# Fitting an antibody to the helices of a DUF305 protein

The antibody in this design covers a helical surface of a DUF305 domain-containing protein from Pseudomonadota. Lysines and arginines lie among acidic side chains there, with a few leucine, isoleucine and alanine side chains between them.

Target sequence: MSLKLITAAVMLAATFTSPLVAQEMDHSKMGHGSMQTMAQPKGDNGPSSQAFAEANATMHEGMDITFTGNADIDFVRGMIAHHRGAIDMAKIELEYGKDENLRKLAEGIISAQEAEIKTMKDWLARNGG

Starting antibody Fv: VH: EVQLVQSGAEVKKPGASVKVSCKASGYTSPNSYVYWVRQAPGQGLEWIGEIYTADGLTNFNEKFKSRATLTVDTSTSTAYLELSSLRSEDTAVYYCARWWPEFYWGQGTLVTVSS VL: DIQMTQSPSSLSASVGDRVTITCKASQNIYSFLAWFQQKPGKAPKGLIYSASILQSGVPSRFSGSGSGTDFTLTISSLQPEDFATYYCQQYDDNPYTFGQGTKVEIK

Structure prediction before any mutation:
């Protein structure tokens, strides 16, 4: 009984004195926003891959909204950020992409989603968002 | 090709109202924004407001909100700007423009306000 | 109101020159920026929307770039018909505001 308790206390004290693990856990919980400025592409790391990785990081940061509990307001706020990310991705296709059908699709995405962002922003202005 | 044709030049006295028309022809979407912009002589461009043609909802530059009325007649593809309580500083060329997604401009309507 | 600042206010250039005009927004407008050309006595003409997308019928020597607050219009090889005043406009937030214009003169 007493030897097992002494051994458990020593093992618990050793784990509690590891400052790297505790600091990393605290920083990861509180540091979500800062990691998006440091986004790195997975796989290829050329110019288009870096652009897509940054667009993804920016979109996810913008979609990380504080929910009000009003589904209409929360939908509109999240969807504006989502649409801005889709526009960013379509512009990357226009800069680096070569397929003419995908390039035409990308232009269509930009124009449609700019119009939807305008509609959603107008709705927020009228409804207290 | 989208074409916007505006009504002719107007001369008004201070305190009067003016109504400028903007008729669209050619390849026009029924769901577009019509912008109104003015340019005083030798000056830059100033946005007055907009109307969405599908539902008639308007947004105004606060500077004009109390004096400007925007309407649309979808049966004739014509948008209207009415500006009331005219002053000499309202002398300008008034342009309509349509956006979706490309910007097309009317030829402009000179409104002169003088006593 | 979002202030749009163009630079330079005027410039002189020769036919064939590369011309750049800058436009700076007082706050983030994402890519909600258009460029217009206006010749004396004429209505503005749309060149570029969404910061970088060339309008139909606009010559490919015109291009736009930028996002956020800093935007550029480039004419890769200036032509005699490009003598005009150029305006940027933000359409992100009410009131939609224009830059003061850049007058391009041919030497």
């Amino acid at each position: 009984m007493s030897l097992k308790l002494i051994t458990a206390a020593v093992m618990l004290a050793a784990t509690f004195t590891s400052p790297l693990v505790a600091q990393e856990m605290d920083h990861s919980k509180m540091g979500h926003g800062s990691m998006q400025t440091m986004a790195q592409p997975k796989g290829d790391n050329g110019p288009s891959s870096q652009a897509f990785a940054e667009a993804n990081a920016t979109m996810h940061e913008g979609m990380d909204i504080t929910f009000t509990g009003n589904a209409d307001i929360d939908f509109v706020r999240g969807m504006i950020a989502h649409h801005r990310g889709a526009i960013d991705m379509a512009k990357i296709e226009l800069e680096y992409g070569k397929d003419e059908n995908l390039r035409k699709l990308a232009e269509g995405i930009i124009s449609a989603q700019e119009a939807e962002i305008k509609t959603m922003k107008d709705w927020l202005a009228r409804n207290g968002g | 090709e989208v074409q916007l044709v505006q009504s002719g030049a107007e001369v008004k006295k201070p305190g009067a109202s003016v109504k400028v028309s903007c008729k669209a022809s050619g390849y026009t979407s029924p769901n577009s924004y019509v912008y109104w912009v003015r340019q005083a002589p030798g000056q830059g461009l100033e946005w007055i407001g907009e109307i969405y043609t599908a539902d008639g909802l308007t947004n105004f530059n606060e500077k004009f909100k109390s004096r400007a009325t925007l309407t649309v007649d979808t049966s004739t593809s014509t948008a209207y700007l009415e500006l009331s309580s005219l002053r000499s500083e309202d002398t300008a060329v008034y342009y309509c423009a349509r956006w979706w997604p490309e910007f097309y401009w009317g030829q402009g309507t000179l409104v002169t306000v003088s006593s | 109101d979002i202030q749009m600042t163009q630079s330079p206010s005027s410039l002189s250039a020769s036919v064939g020159d590369r011309v750049t005009i800058t436009c700076k927004a007082s706050q983030n407008i994402y890519s909600f920026l258009a460029w217009f050309q206006q010749k004396p006595g004429k209505a503005p003409k749309g060149l570029i929307y969404s910061a970088s997308i060339l309008q139909s019928g606009v010559p490919s020597r015109f291009s736009g770039s930028g996002s956020g607050t800093d935007f550029t219009l480039t004419i890769s090889s200036l032509q005699p018909e490009d003598f005009a005043t150029y305006y940027c406009q933000q359409y992100d937030d009410n009131p939609y505001t224009f830059g003061q214009g850049t007058k391009v003169e041919i030497k």

Antibody residues carry H: for the heavy chain or L: for the light chain, and target residues have no prefix. Numbering runs sequentially along each chain and follows no antibody scheme. All structures and outcomes here are computational predictions, and none has been checked by experiment. Each candidate is built on the current lead, the best design so far, and compared with it.

## The light chain around Lys91 and Glu114

The first candidate carries L:Ser31→Asn in CDR-L1, and its predicted binding is greatly reduced. In the starting design, the small serine rests against the target's Lys91. With asparagine, the antibody cannot be placed reliably, so there are no new contacts to inspect. The longer amide may fit poorly in the space that serine occupies. The starting design remains the current lead.

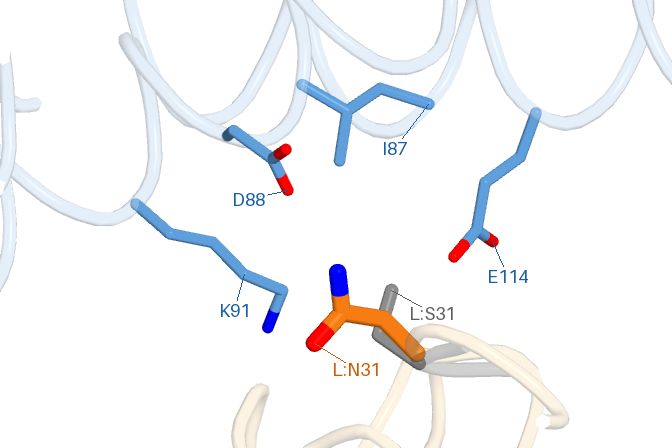
L:Ser31→Asn, with the old side chain in gray, the new one in orange, and the target's Ile87, Asp88, Lys91 and Glu114 in blue. These views use one predicted model apiece and draw its polar contacts as dashes; the discussion ignores those that don't recur across predictions.

Pairing L:Ser52→Arg in CDR-L2 with L:Tyr91→Leu in CDR-L3 gives a candidate predicted to bind far more weakly. In the current lead, L:Ser52 hydrogen-bonds to the target's Lys91, while L:Tyr91 lies against Glu114 and hydrogen-bonds to it. The edited complex has no dependable structure. Arginine could repel the lysine, and leucine has neither the ring nor the hydroxyl of tyrosine, so either edit might be responsible. Both are dropped.

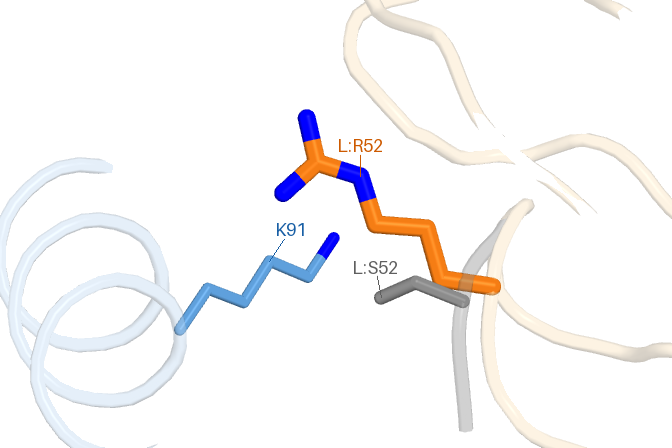
L:Ser52→Arg beside the target's Lys91.

With L:Tyr91→Asp alone, predicted binding falls sharply. The tyrosine's contacts with Glu114 give way to an uncertain binding arrangement. Aspartate is much shorter and brings a negative charge toward a glutamate, so lost packing and repulsion are both plausible causes. Tyrosine stays.

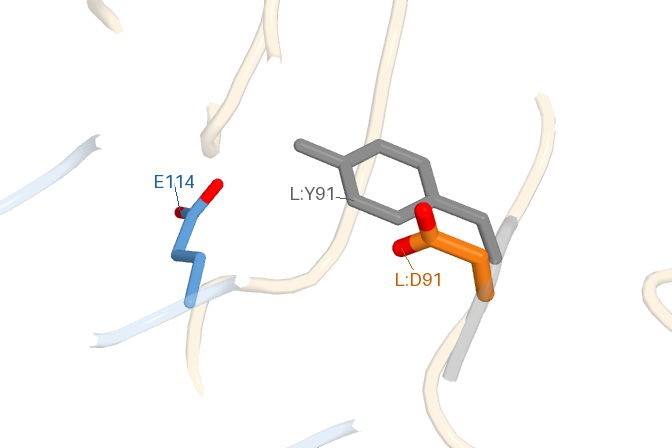
L:Tyr91→Asp with the target's Glu114.

## CDR-H2 at Arg126

H:Leu57→Met leaves predicted binding essentially unchanged. Leucine leans on Arg126, and methionine does the same, as might be expected of two similarly sized nonpolar side chains. Elsewhere, H:Tyr33 gains a hydrogen bond to Asp122, with no evident net benefit. The current lead keeps its leucine.

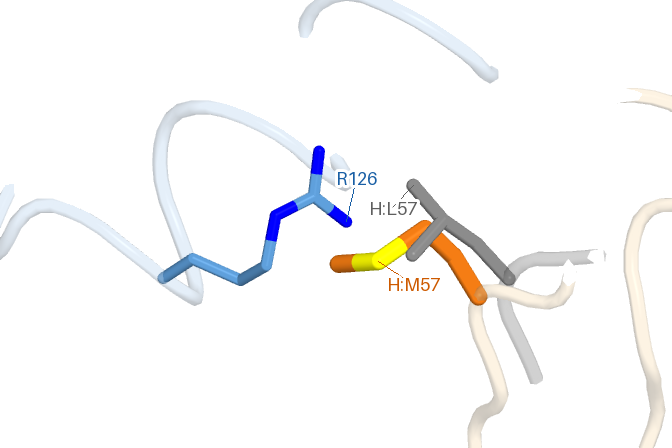
H:Leu57→Met next to the target's Arg126.

## CDR-H3 and the neighboring light-chain loops

The next candidate combines H:Trp99→Lys in CDR-H3 with L:Ile53→Asp in CDR-L2, and it is predicted to bind much more weakly. Before the edits, the tryptophan sits against Glu114 and Lys118, and the isoleucine meets a nonpolar patch formed by Leu94 and Ile110. Afterward, no trustworthy complex emerges. Burying aspartate on that patch could be costly, as could placing lysine near Lys118, but the effects cannot be separated. Neither edit is kept.

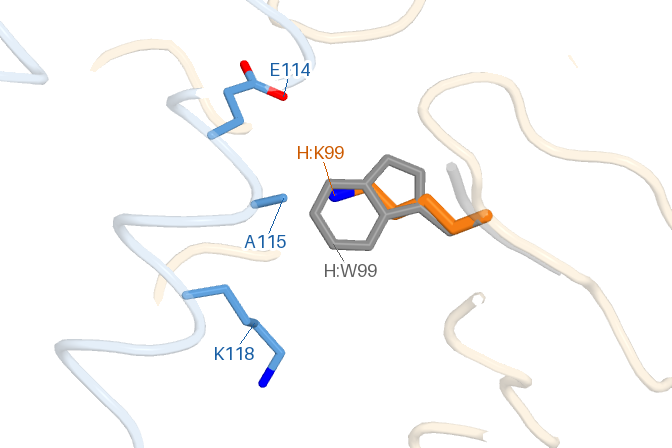
H:Trp99→Lys, overlaid on the earlier design's pose, with the target's Glu114, Ala115 and Lys118.

L:Tyr30→Glu, in CDR-L1, reduces predicted binding. Tyrosine lies against Arg84 and hydrogen-bonds to it, whereas glutamate stays in contact and forms a salt bridge. Nearby, a hydrogen bond to Lys91 passes from L:Ser52 to L:Ser31. A new charge pair looks attractive, but its partners must give up favorable interactions with water, and a broad aromatic ring may suit arginine's flat guanidinium group better. The tyrosine is retained.

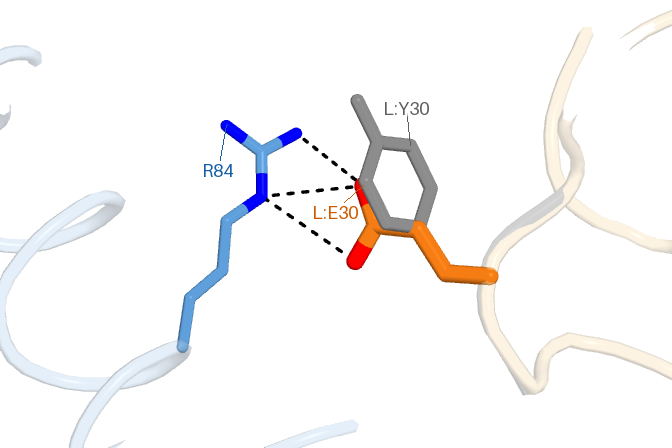
L:Tyr30→Glu and the target's Arg84, with the old binder overlaid on the new pose.

Together, H:Trp99→His in CDR-H3 and L:Phe32→Ala in CDR-L1 improve predicted binding. The original tryptophan touches Glu114 and Lys118, and the phenylalanine touches Glu114 and Ile117. Neither replacement keeps a lasting contact with the target, so the contacts alone do not explain the gain. Removing bulk may let neighboring residues settle more comfortably around Glu114, though neither edit can be credited individually. This candidate becomes the current lead, with both edits carried forward.

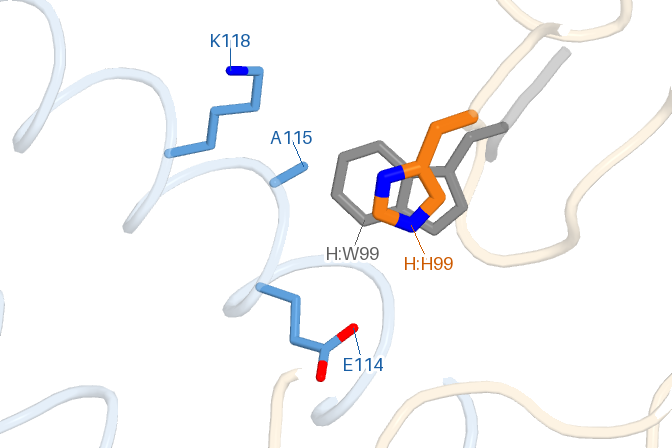
H:Trp99→His near the target's Glu114, Ala115 and Lys118.

Predicted binding holds about level with L:Tyr96→Phe in CDR-L3. Removing the hydroxyl removes a hydrogen bond to Lys118, and the remaining ring only grazes that lysine. Meanwhile, L:Ile53 picks up a contact with Glu107. The hydrogen bond may be worth little, or the new contact may offset its loss. The edit is not adopted.

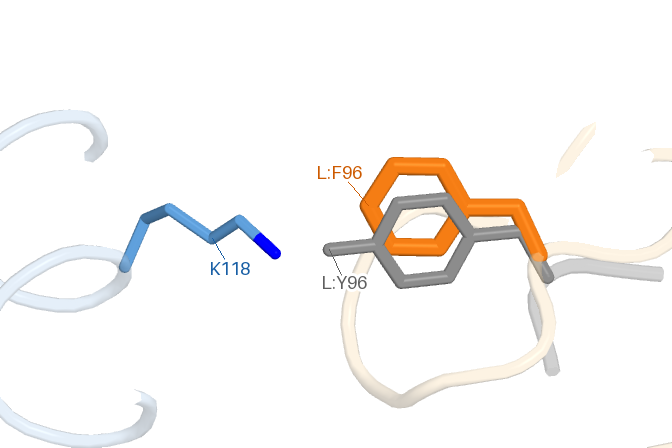
L:Tyr96→Phe beside the target's Lys118.

A candidate with H:Glu102→Met in CDR-H3 is predicted to bind more tightly. Neither side chain makes a persistent contact with the target. Elsewhere, L:Ser31 takes over from L:Ser52 in hydrogen-bonding to Lys91, and Arg126 loses its hydrogen bonds to H:Asn59 and the backbone of H:Thr58. These shifts offer no clear explanation, and the benefit may arise indirectly from the loop's shape or charge. Methionine joins the current lead.

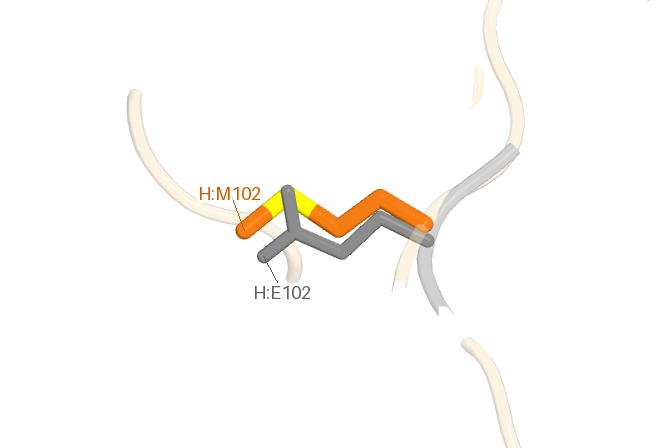
H:Glu102→Met, with no target residue close enough to be drawn.

In the same loop, H:Trp100→Arg causes a large drop in predicted binding. In the current lead, this tryptophan spreads across Glu114, Ala115 and Lys118, although it rests only on Ala115 in the starting design. The arginine candidate finds no convincing placement. Arginine could in principle pair with Glu114, but it probably cannot replace the indole's broad nonpolar face, and it may repel Lys118. Tryptophan remains.

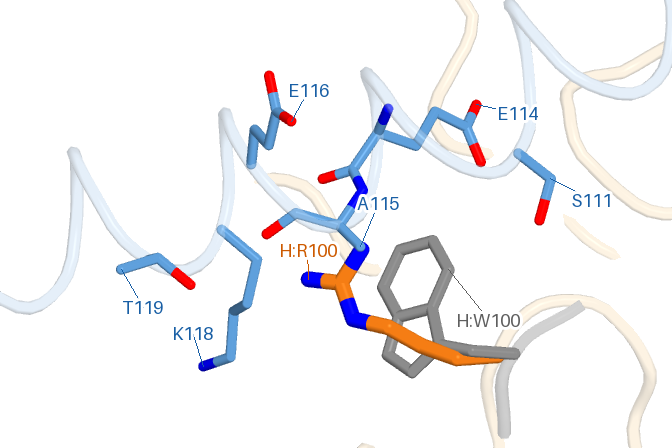
H:Trp100→Arg, overlaid on the earlier design's pose, with target residues including Ser111, Glu114, Ala115 and Lys118.

Back in CDR-L3, L:Tyr91→Lys is predicted to weaken binding severely. Tyrosine still packs and hydrogen-bonds at Glu114 in the current lead, while the lysine complex is too uncertain to interpret. Both a negative and a positive replacement have now fared badly, as has the paired candidate containing leucine. This suggests that the site depends on tyrosine's shape and hydroxyl, for which a complementary charge is no substitute. The edit is discarded.

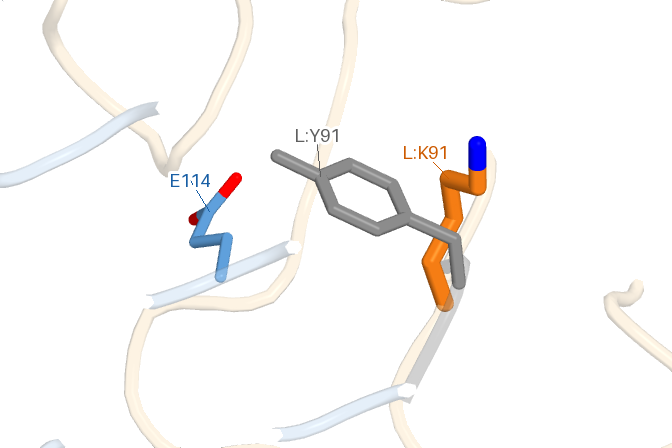
L:Tyr91→Lys, overlaid on the earlier design's pose, with the target's Glu114.

## The heavy chain around Lys118 and Asp122

H:Tyr33→Asn in CDR-H1 makes no appreciable difference to predicted binding. In the current lead, the tyrosine lies along Lys118 and hydrogen-bonds to Asp122. Asparagine scarcely reaches Lys118, but H:Tyr52 now forms a hydrogen bond to Asp122, which may compensate. The current lead keeps H:Tyr33.

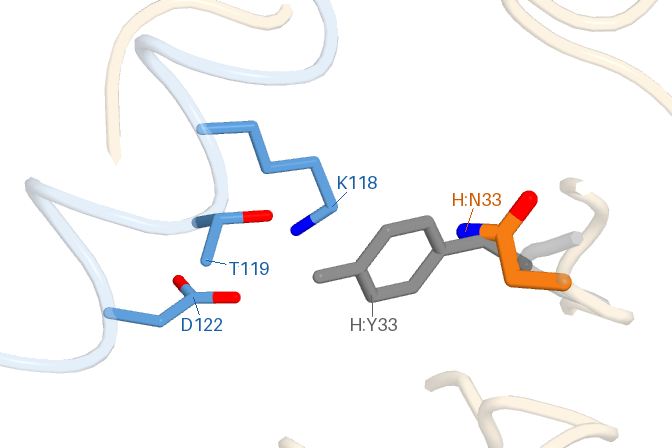
H:Tyr33→Asn with the target's Lys118, Thr119 and Asp122.

With H:Glu50→Gln in CDR-H2, predicted binding is greatly reduced. Glutamate forms a salt bridge with Lys118, despite sitting close to the similarly charged Asp122. Glutamine has nearly the same shape without the charge, and it leaves the antibody with no well-defined position on the target. The attraction to Lys118 therefore seems to outweigh any repulsion from Asp122. Glutamine is not carried forward.

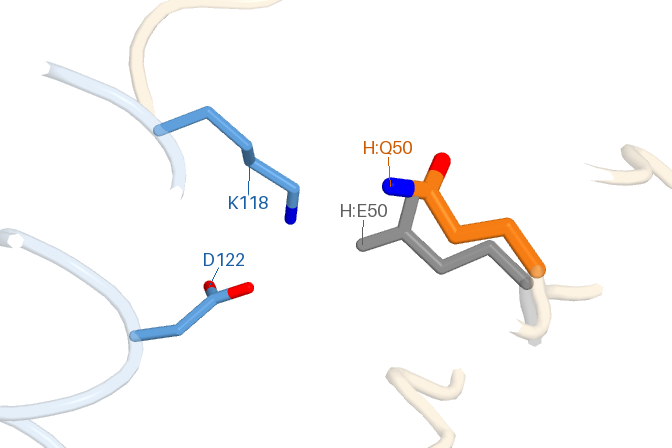
H:Glu50→Gln, overlaid on the earlier design's pose, with the target's Lys118 and Asp122.

At the same position, H:Glu50→Asp improves predicted binding. Aspartate preserves the salt bridge to Lys118 and is still near Asp122, but its side chain is one methylene shorter. Around it, H:Tyr35 comes to rest against Lys118, the backbone of H:Thr58 regains its hydrogen bond to Arg126, and H:Tyr33 switches its hydrogen bond from Asp122 to Thr119. The shorter acid may allow the surrounding loops to fit the helix more closely. This candidate becomes the current lead.

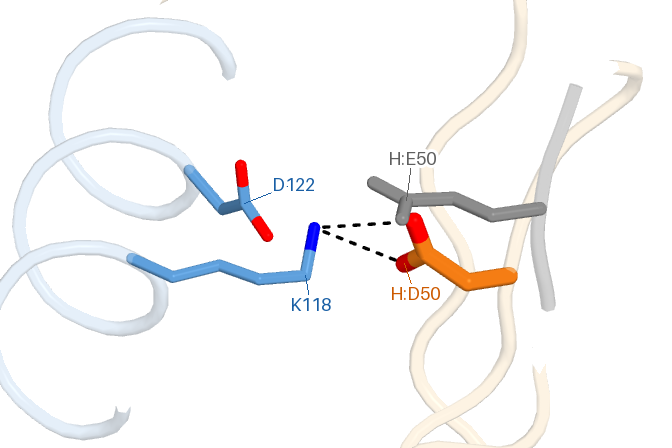
H:Glu50→Asp beside the target's Lys118 and Asp122.

## The whole interface

The best design carries H:Glu50→Asp, H:Trp99→His, H:Glu102→Met and L:Phe32→Ala. It is predicted to bind far more tightly than the starting antibody, and its interface is modelled with confidence. Among the edited residues, only H:Asp50 is in steady contact with the target.

Final antibody Fv: VH: EVQLVQSGAEVKKPGASVKVSCKASGYTSPNSYVYWVRQAPGQGLEWIGDIYTADGLTNFNEKFKSRATLTVDTSTSTAYLELSSLRSEDTAVYYCARHWPMFYWGQGTLVTVSS VL: DIQMTQSPSSLSASVGDRVTITCKASQNIYSALAWFQQKPGKAPKGLIYSASILQSGVPSRFSGSGSGTDFTLTISSLQPEDFATYYCQQYDDNPYTFGQGTKVEIK

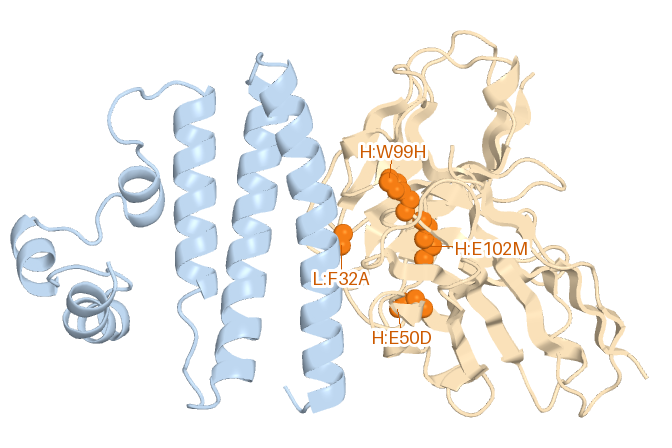
The final complex, with the target in pale blue, the antibody in pale orange, and the side chains that differ from the start as orange spheres.

## What this surface wants from a binder

The predictions favor an interface centered on Glu114 and Lys118. That means an acid at H:50, preferably aspartate, to pair with Lys118, and tyrosine at L:91 to pack and hydrogen-bond at Glu114. It also means tryptophan at H:100, which in the final model covers Ser111, Glu114, Ala115 and Lys118 and hydrogen-bonds to Glu114.

Around this center, the predictions favor tyrosine over glutamate at L:30, facing Arg84, and serine over asparagine at L:31, facing Lys91. The best model also keeps the nonpolar L:Ile53 on Ile110, L:Ser50 hydrogen-bonded to Lys91 and Glu114, and L:Asp92 paired with Arg84 and Lys121, though no candidate isolates their contributions. Smaller side chains at H:99 and L:32 are favored as a pair, and methionine is preferred to glutamate at H:102. Positions H:33, H:57 and L:96 each tolerate the one substitution tried.

The changes to avoid, according to these predictions, are neutralizing the acid at H:50 and trading the aromatic rings at H:100, L:91 or L:30 for charged side chains, even when an opposite charge lies nearby on the target.